Q: Which two proteins are we discussing?

A: The target is a phage major capsid protein from Verrucomicrobiota, the protein that builds the virus shell; the sequence here may be only one domain of it. The binder is a 75-residue minibinder.

Target sequence: MNPNTLKQIEKDIAALAKTLFKQFAKQAEADGKAFLETTKAQTEEWLQELAAGEISEKNFESLVRGERDLAEMTALKQAGLAQVSIDTFTRGVIDIIVNAALAAI
Starting binder: SEDEEARQNLINFVLRVARLLIAENGELTEDELRDIIEDAMEVYIDLPDSPDYLKNLTKEEFEEIADIILDELLQ

Predicted structure:
């Protein structure tokens, strides 16, 4: 992914973290950015396949959303946040990544 | 324009937050939705790299954008 797309994703992750968690926003931002770092290489490979016509946009979205299982969210778990809140944040981070990646092509 | 892009980016972010919270919490009152909308707008506007257009919104412009978002959610 190009640097401008990654900057927009990180900005949106920071904003989501602050909105959803307030006093735990720093933990959420760190977890969201760690998830982005873990997943960005594979997401870029799938984006290249989409651009080459090898997979559909729907298939790309499904593949990226499947990366939810890679989300550790360690800082939020250590802070004692409810799993439903962590899952909501994880879903939001994936939405940010998918939408930003598709907008960039 | 850059201002229209900044405005749309703000709207899209706030819609994403609101839809996540609606899915998590079920039906929310109109007052609760407005609180969510305005809180998310303030967070986005106050980001260090937020465009000057967003940082300089008047109270009236801020409320107009919040009304647009609320109307979209209530459709």
């Amino acid at each position: 992914m190009n640097p401008n797309t990654l900057k927009q994703i990180e900005k949106d992750i920071a904003a989501l973290a602050k909105t959803l968690f307030k006093q735990f926003a720093k933990q959420a931002e760190a977890d969201g950015k760690a998830f982005l770092e873990t997943t960005k290489a594979q997401t870029e490979e799938w984006l290249q396949e989409l651009a080459a016509g090898e997979i559909s946009e729907k298939n790309f979205e499904s593949l990226v959303r499947g990366e939810r299982d890679l989300a550790e969210m360690t800082a939020l778990k250590q802070a004692g946040l409810a799993q439903v809140s962590i899952d909501t944040f994880t879903r939001g981070v994936i939405d940010i990544i998918v939408n930003a990646a598709l907008a960039a092509i | 324009s850059e201002d229209e892009e900044a405005r749309q980016n703000l709207i899209n972010f706030v819609l994403r937050v609101a839809r996540l919270l609606i899915a998590e919490n079920g039906e929310l009152t109109e007052d609760e939705l407005r609180d969510i909308i305005e809180d998310a707008m303030e967070v986005y506007i106050d980001l260090p790299d937020s465009p000057d257009y967003l940082k300089n919104l008047t109270k009236e412009e801020f409320e107009e954008i919040a009304d647009i978002i609320l109307d979209e959610l209530l459709q």

Q: Where does the starting design sit?

A: On a mostly helical surface. From binder helix 1, Phe13 packs against target Ala15 and Leu16, Arg16 against Ile96, Val17 against Thr19, Leu20 against Arg91 and Gly92, and Leu21 against Leu20 of the target. Glu24 touches Val84 and Thr88, with a hydrogen bond to Thr88. From helix 2, Asp39 forms a salt bridge with Lys22, Val43 packs on Ala15 and Lys18, and Tyr44 on Lys11. In the loop that follows, Leu47 meets Lys11 and Ala15, and Asp49 meets Lys11. Structures and binding outcomes alike are computed by models, not measured. Each trial is compared with the parent, the best design so far, and a variant becomes the new parent only if it is predicted to bind better.

Q: Trial 1 is Leu21→Val, in helix 1. What would you expect it to do to the strength of binding, if anything?

A: Probably weaken it, so the parent stays. Leu21 packs against target Leu20, whereas Val21 only grazes it. Valine is the shorter side chain, which probably costs some nonpolar contact.

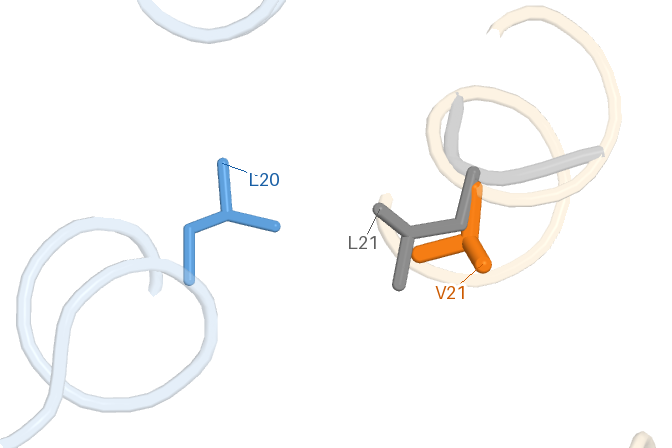
Leu21→Val beside target Leu20, with the old side chain in gray, the new one in orange and the target in blue. The close-ups each come from a single predicted structure, whose polar contacts are dashed; the description keeps to bonds found in a majority of the models.

Q: I only have budget for variants that improve binding. Does trial 2, Phe13→Trp in helix 1, qualify?

A: It doesn't; predicted binding goes down a long way. Trp13 keeps Ala15 but loses Leu16. Nearby, Arg16 gains a salt bridge with Asp12 while giving up Ile96, and Val17 loses Thr19. The larger ring system may simply be too big for this spot. The parent is unchanged.

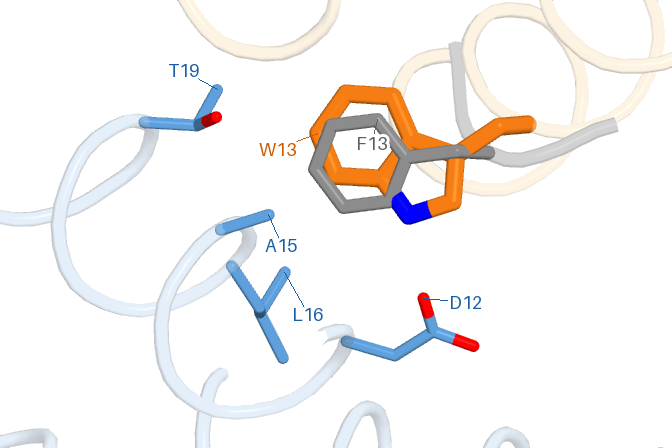
Phe13→Trp near target Asp12, Ala15, Leu16 and Thr19.

Q: Trial 3 combines Phe13→Leu + Leu21→Phe + Leu47→Ile. Does that undermine what the parent already does well against the target?

A: Yes, the predictions say it undermines it badly. The parent uses these residues to cover Ala15, Leu16, Leu20 and Lys11, and the model cannot place the variant reliably on the target. All three side chains remain nonpolar, so shape may matter here as well as greasiness, but the trial cannot say which substitution does the damage.

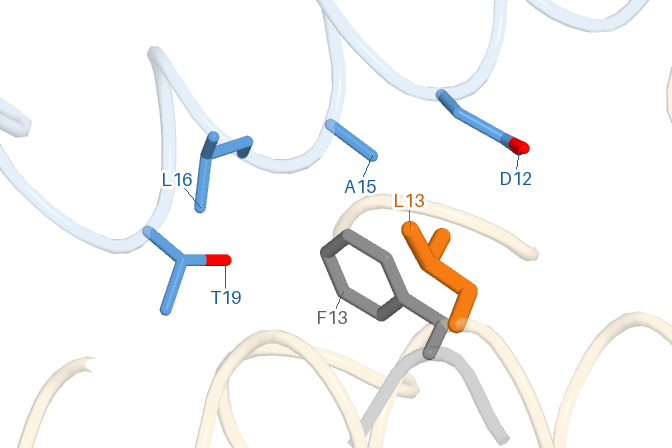
Phe13→Leu near target Asp12, Ala15, Leu16 and Thr19.

Q: If the binder carried Phe13→Trp + Glu24→Trp + Tyr44→His, trial 4, would its binding to the target get stronger?

A: No, it is predicted to weaken greatly instead. In the parent, Phe13 covers Ala15 and Leu16, Glu24 holds Thr88 and touches Val84, and Tyr44 lies on Lys11. No dependable interface is modelled for the variant. Phe13→Trp is already harmful alone in trial 2, so it may contribute; the other two cannot be judged separately.

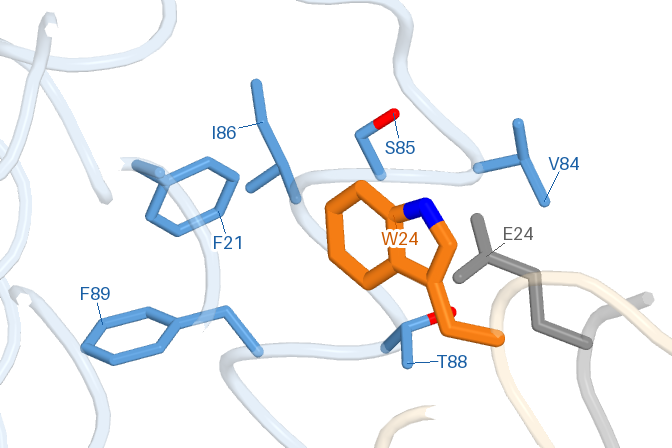
Glu24→Trp near target Phe21, Val84, Ser85, Ile86, Thr88 and Phe89.

Q: Trial 5 is Pro51→Ala, in the loop after helix 2. Rate it: helps, hurts, or neutral?

A: Neutral, by prediction, so the parent is kept. Pro51 makes only a faint contact with Lys11, and Ala51 makes no lasting one. With so little at stake there, a small change is not surprising.

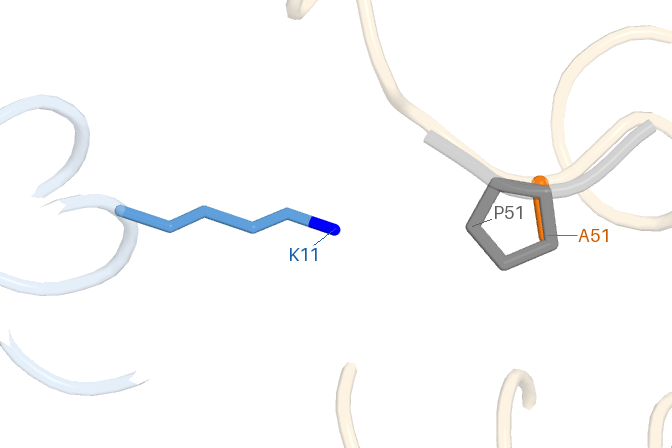
Pro51→Ala beside target Lys11.

Q: Trial 6 is Phe13→Val + Ala40→Asn + Asp49→Trp. Where does that variant stand relative to the parent in binding the target?

A: Far behind it, according to the predictions. Phe13 packs on Ala15 and Leu16, Ala40 in helix 2 just brushes Thr19, and Asp49 lies against Lys11. With all three replaced, the modelled placement becomes unreliable. Losing the aromatic ring and the negative charge beside a lysine could both matter, though the trial does not separate them.

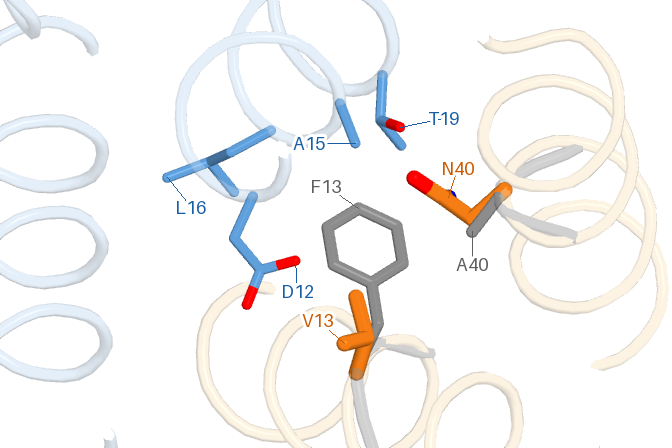
Phe13→Val and Ala40→Asn, laid onto the earlier design's pose, near target Asp12, Ala15, Leu16 and Thr19.

Q: What would you expect trial 7, Phe13→Gln + Leu20→Gln + Glu24→Gln, to do to the strength of binding?

A: Probably weaken it severely. Three helix 1 contacts change at once: Phe13 on Ala15 and Leu16, Leu20 on Arg91 and Gly92, and Glu24 on Val84 and Thr88. The model finds no trustworthy interface afterwards. Two nonpolar side chains become polar, a likely cost, but the shares are unknown.

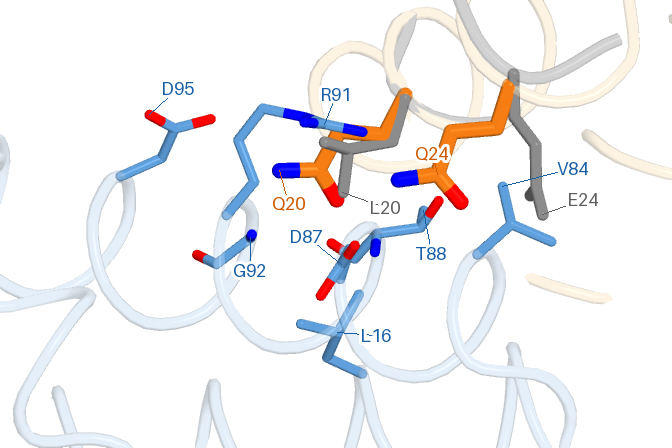
Leu20→Gln and Glu24→Gln, laid onto the earlier design's pose, near target Leu16, Val84, Asp87, Thr88, Arg91, Gly92 and Asp95.

Q: Does trial 8, Arg16→Tyr in helix 1, qualify as a variant that improves binding?

A: It doesn't; predicted binding goes down. On its own account Tyr16 looks busy: it trades Ile96 for Gly92 and Asp95, with a hydrogen bond to Asp95. But the neighbouring Leu20 loses both Arg91 and Gly92. The gain may not repay that lost packing, and the parent stays.

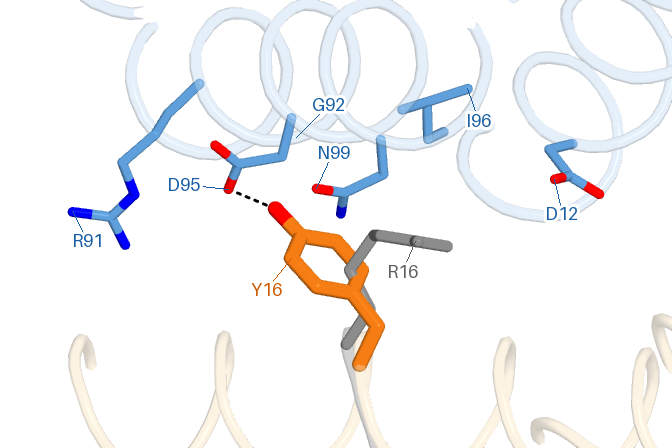
Arg16→Tyr near target Asp12, Arg91, Gly92, Asp95, Ile96 and Asn99.

Q: Does trial 9, Asp49→Tyr in the loop, undermine what the parent does well?

A: Yes, and the predicted loss is large. Asp49 rests against Lys11, and with Tyr49 the whole placement becomes uncertain. Tyrosine lacks the negative charge that suits a lysine neighbour, which may be part of the reason.

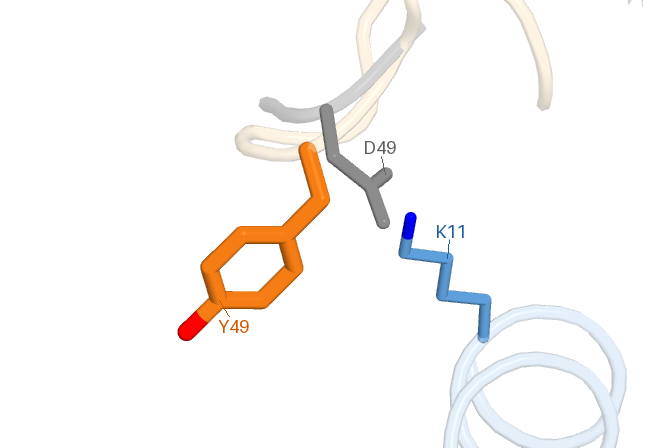
Asp49→Tyr beside target Lys11.

Q: If the binder carried Leu21→Met + Glu24→Asn + Val43→Met, trial 10, would binding get stronger?

A: No, it is expected to weaken greatly. Leu21 covers target Leu20, Glu24 reaches Val84 and Thr88, and Val43 in helix 2 packs on Ala15 and Lys18. None of these contacts can be counted on in the variant's model. The contacts do not show which change is responsible.

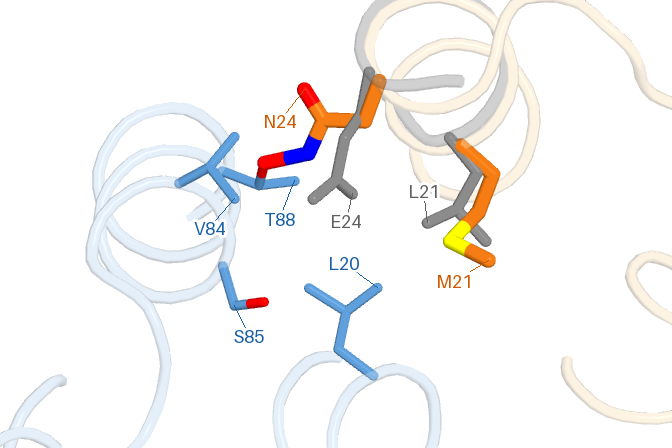
Leu21→Met and Glu24→Asn near target Leu20, Val84, Ser85 and Thr88.

Q: Trial 11 is Val43→Gln. Helps, hurts, or neutral?

A: Hurts, in the predictions, and the parent remains. Val43 packs on Ala15 and Lys18; Gln43 keeps Lys18 and picks up Thr19 but leaves Ala15. Leu47 gains Ala14, evidently without making up the difference. A polar side chain is probably a poorer match for the alanine surface.

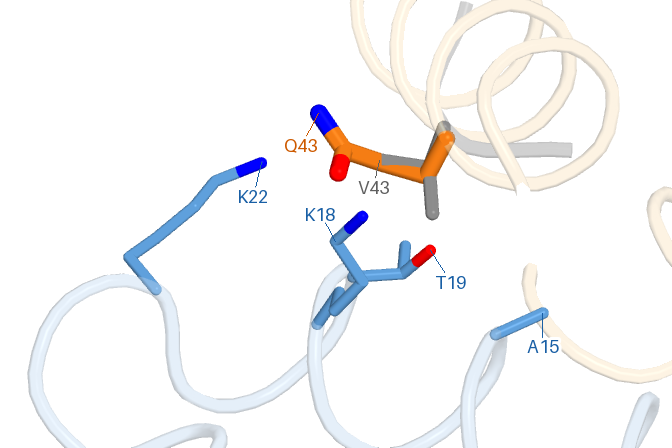
Val43→Gln near target Ala15, Lys18, Thr19 and Lys22.

Q: Where does trial 12, Phe13→Leu + Leu20→Gly + Glu24→Met, stand relative to the parent?

A: Far behind, by prediction. The parent's contacts from these positions, to Ala15 and Leu16, to Arg91 and Gly92, and to Val84 and Thr88, are no longer modelled with any confidence. Glycine has no side chain to pack with, a plausible loss at position 20, but the three effects cannot be split.

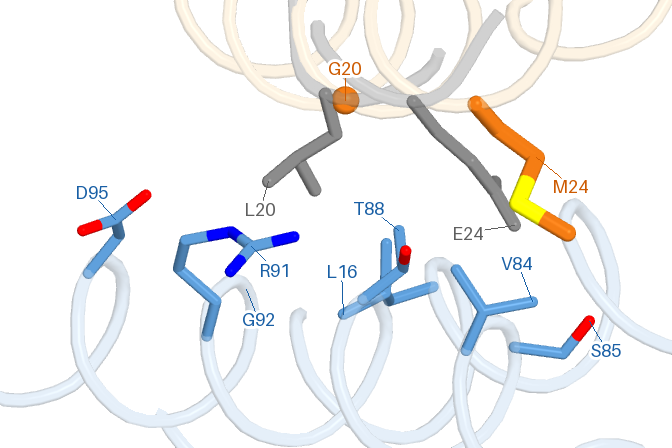
Leu20→Gly and Glu24→Met, laid onto the earlier design's pose, near target Leu16, Val84, Ser85, Thr88, Arg91, Gly92 and Asp95.

Q: Trial 13 is Glu24→Leu alone. What would you expect it to do to the strength of binding?

A: Probably strengthen it, by a wide margin, so this variant becomes the parent. Glu24 touches Val84 and Thr88 and hydrogen-bonds to Thr88; Leu24 packs on Arg91 and Gly92 instead. The binder also shifts: Phe13 gains Lys11 and Asp12 but leaves Leu16, Arg16 swaps Ile96 for Gln8, and Val17 loses Thr19. An uncharged, nonpolar side chain may pack better here, though the shift makes it hard to credit one contact.

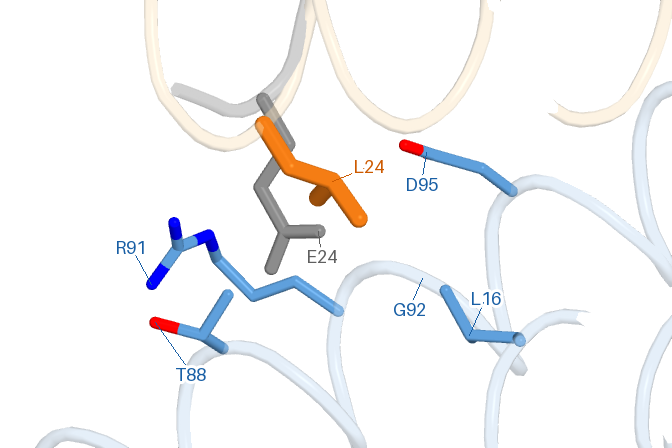
Glu24→Leu, with the old binder laid onto the new pose, near target Leu16, Thr88, Arg91, Gly92 and Asp95.

Q: From that new parent, trial 14 makes Ala23→Lys + Leu47→Phe + Ser50→Glu. Does it qualify?

A: It qualifies; predicted binding goes up by a lot, and all three substitutions are carried forward with Leu24. Ala23 has no lasting contact, while Lys23 forms a salt bridge with Asp95, despite lying near the like-charged Arg65. Leu47 packs on Lys11, and Phe47 adds Ala14. Ser50 has no steady partner, while Glu50 forms a salt bridge with Lys11. Leu20 also gains Gly92. Added charge pairing and packing probably help, but the three come as a set.

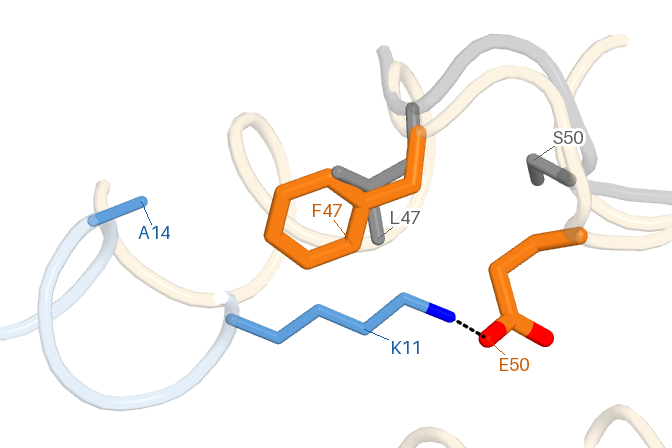
Leu47→Phe and Ser50→Glu near target Lys11 and Ala14.

Q: Does trial 15, Phe13→Met + Leu24→Ile + Phe47→Gln, undermine what this parent does well?

A: Yes, it is predicted to bind less well. Phe13 packs on Lys11, Asp12 and Ala15, whereas Met13 packs only on Gln8. Leu24 covers Thr88, Arg91 and Gly92; Ile24 merely skims Thr88 and Gly92. Gln47 keeps Lys11 but drops Ala14. Tyr44 gains packing on Lys11 and Asp12 and a hydrogen bond to Asp12, apparently too little to compensate for the lost nonpolar packing.

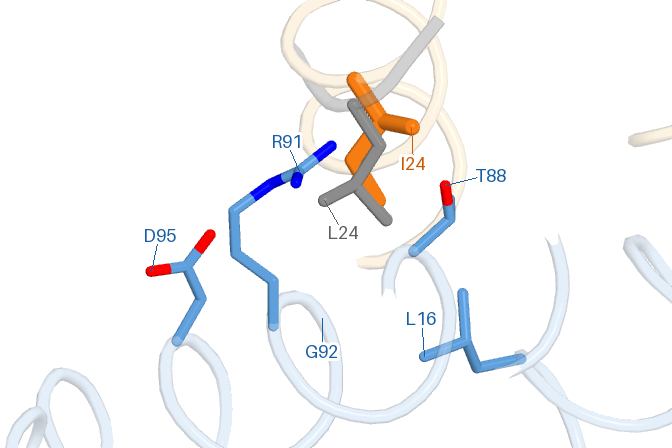
Leu24→Ile near target Leu16, Thr88, Arg91, Gly92 and Asp95.

Q: If the binder carried Phe13→His + Leu24→Ile + Ala40→Pro, trial 16, would binding get stronger?

A: No, the prediction is that it would weaken, and the parent holds. His13 has only a glancing contact with Asp12, and Ile24 keeps Thr88 but not Arg91 or Gly92. Pro40 lightly touches Ala15 and Thr19, where Ala40 touches Thr19 alone. Val17 gains Asp12 and Tyr44 gains Lys11, but Asp35 loses its salt bridge with Lys22. Reduced packing and lost charge pairing may both count; no single substitution can be blamed.

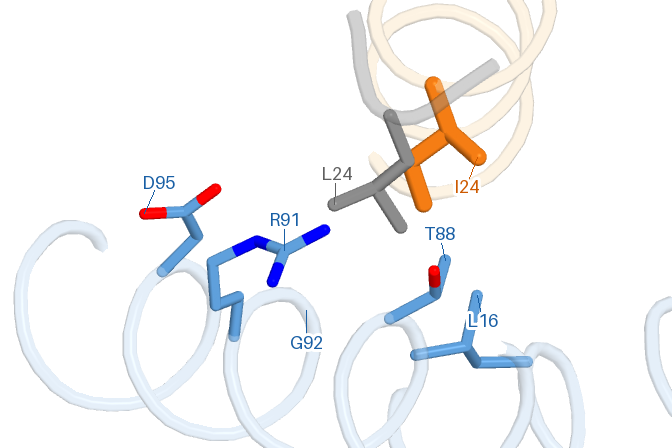
Leu24→Ile near target Leu16, Thr88, Arg91, Gly92 and Asp95.

Q: Rate trial 17, Leu21→Ala + Leu24→Glu + Glu50→Ala: helps, hurts, or neutral?

A: Hurts, and heavily, by prediction. Leu21 packs on Leu16, Thr19 and Leu20, Leu24 on Thr88, Arg91 and Gly92, and Glu50 pairs with Lys11. The variant has no reliable modelled interface. It removes nonpolar bulk and a useful charge together, so the blame stays shared.

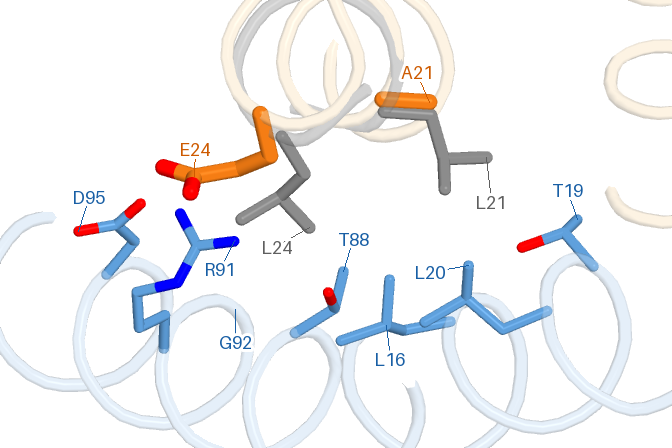
Leu21→Ala and Leu24→Glu, laid onto the earlier design's pose, near target Leu16, Thr19, Leu20, Thr88, Arg91, Gly92 and Asp95.

Q: Which design is best overall, then?

A: The one from trial 14, carrying Ala23→Lys + Glu24→Leu + Leu47→Phe + Ser50→Glu. It is predicted to bind far better than the starting design.

Final binder: SEDEEARQNLINFVLRVARLLIKLNGELTEDELRDIIEDAMEVYIDFPDEPDYLKNLTKEEFEEIADIILDELLQ

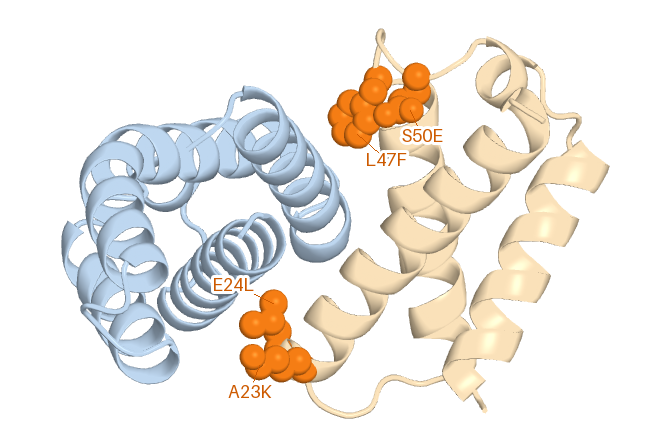
The whole final complex, with the target in pale blue, the binder in pale orange and the side chains that differ from the start as orange spheres.

Q: What does this target want from a binder?

A: The predictions favor a nonpolar core from helix 1 edged with charges. Position 13 favors phenylalanine: tryptophan alone is much worse, and every other replacement sits in a losing combination. Position 21 favors leucine over the shorter valine. Position 24 favors leucine strongly over glutamate, and isoleucine appears only in weaker combinations. Leu20 packs on Leu16, Gly92, Asp95 and Ile96 in the final model; its polar and glycine replacements fail, but only alongside other changes. In helix 2, valine at 43 is preferred to glutamine.

Around that core, the target's lysines call for acids. Asp35 and Asp39 pair with Lys22, Asp49 with Lys7 and Lys11, and Glu50 with Lys11. Replacing Asp49 with tyrosine is costly on its own. Arg16, which pairs with Asp12 in the final model, is favored over tyrosine. Lys23 facing Asp95, Phe47 on Lys11 and Ala14, and Glu50 look useful, but they arrive together, so their separate worth is unproven.

What to avoid, then, is trimming or oversizing the helix 1 core, putting polar groups into it, or removing acids that face lysines. Position 51 seems tolerant, at least of alanine.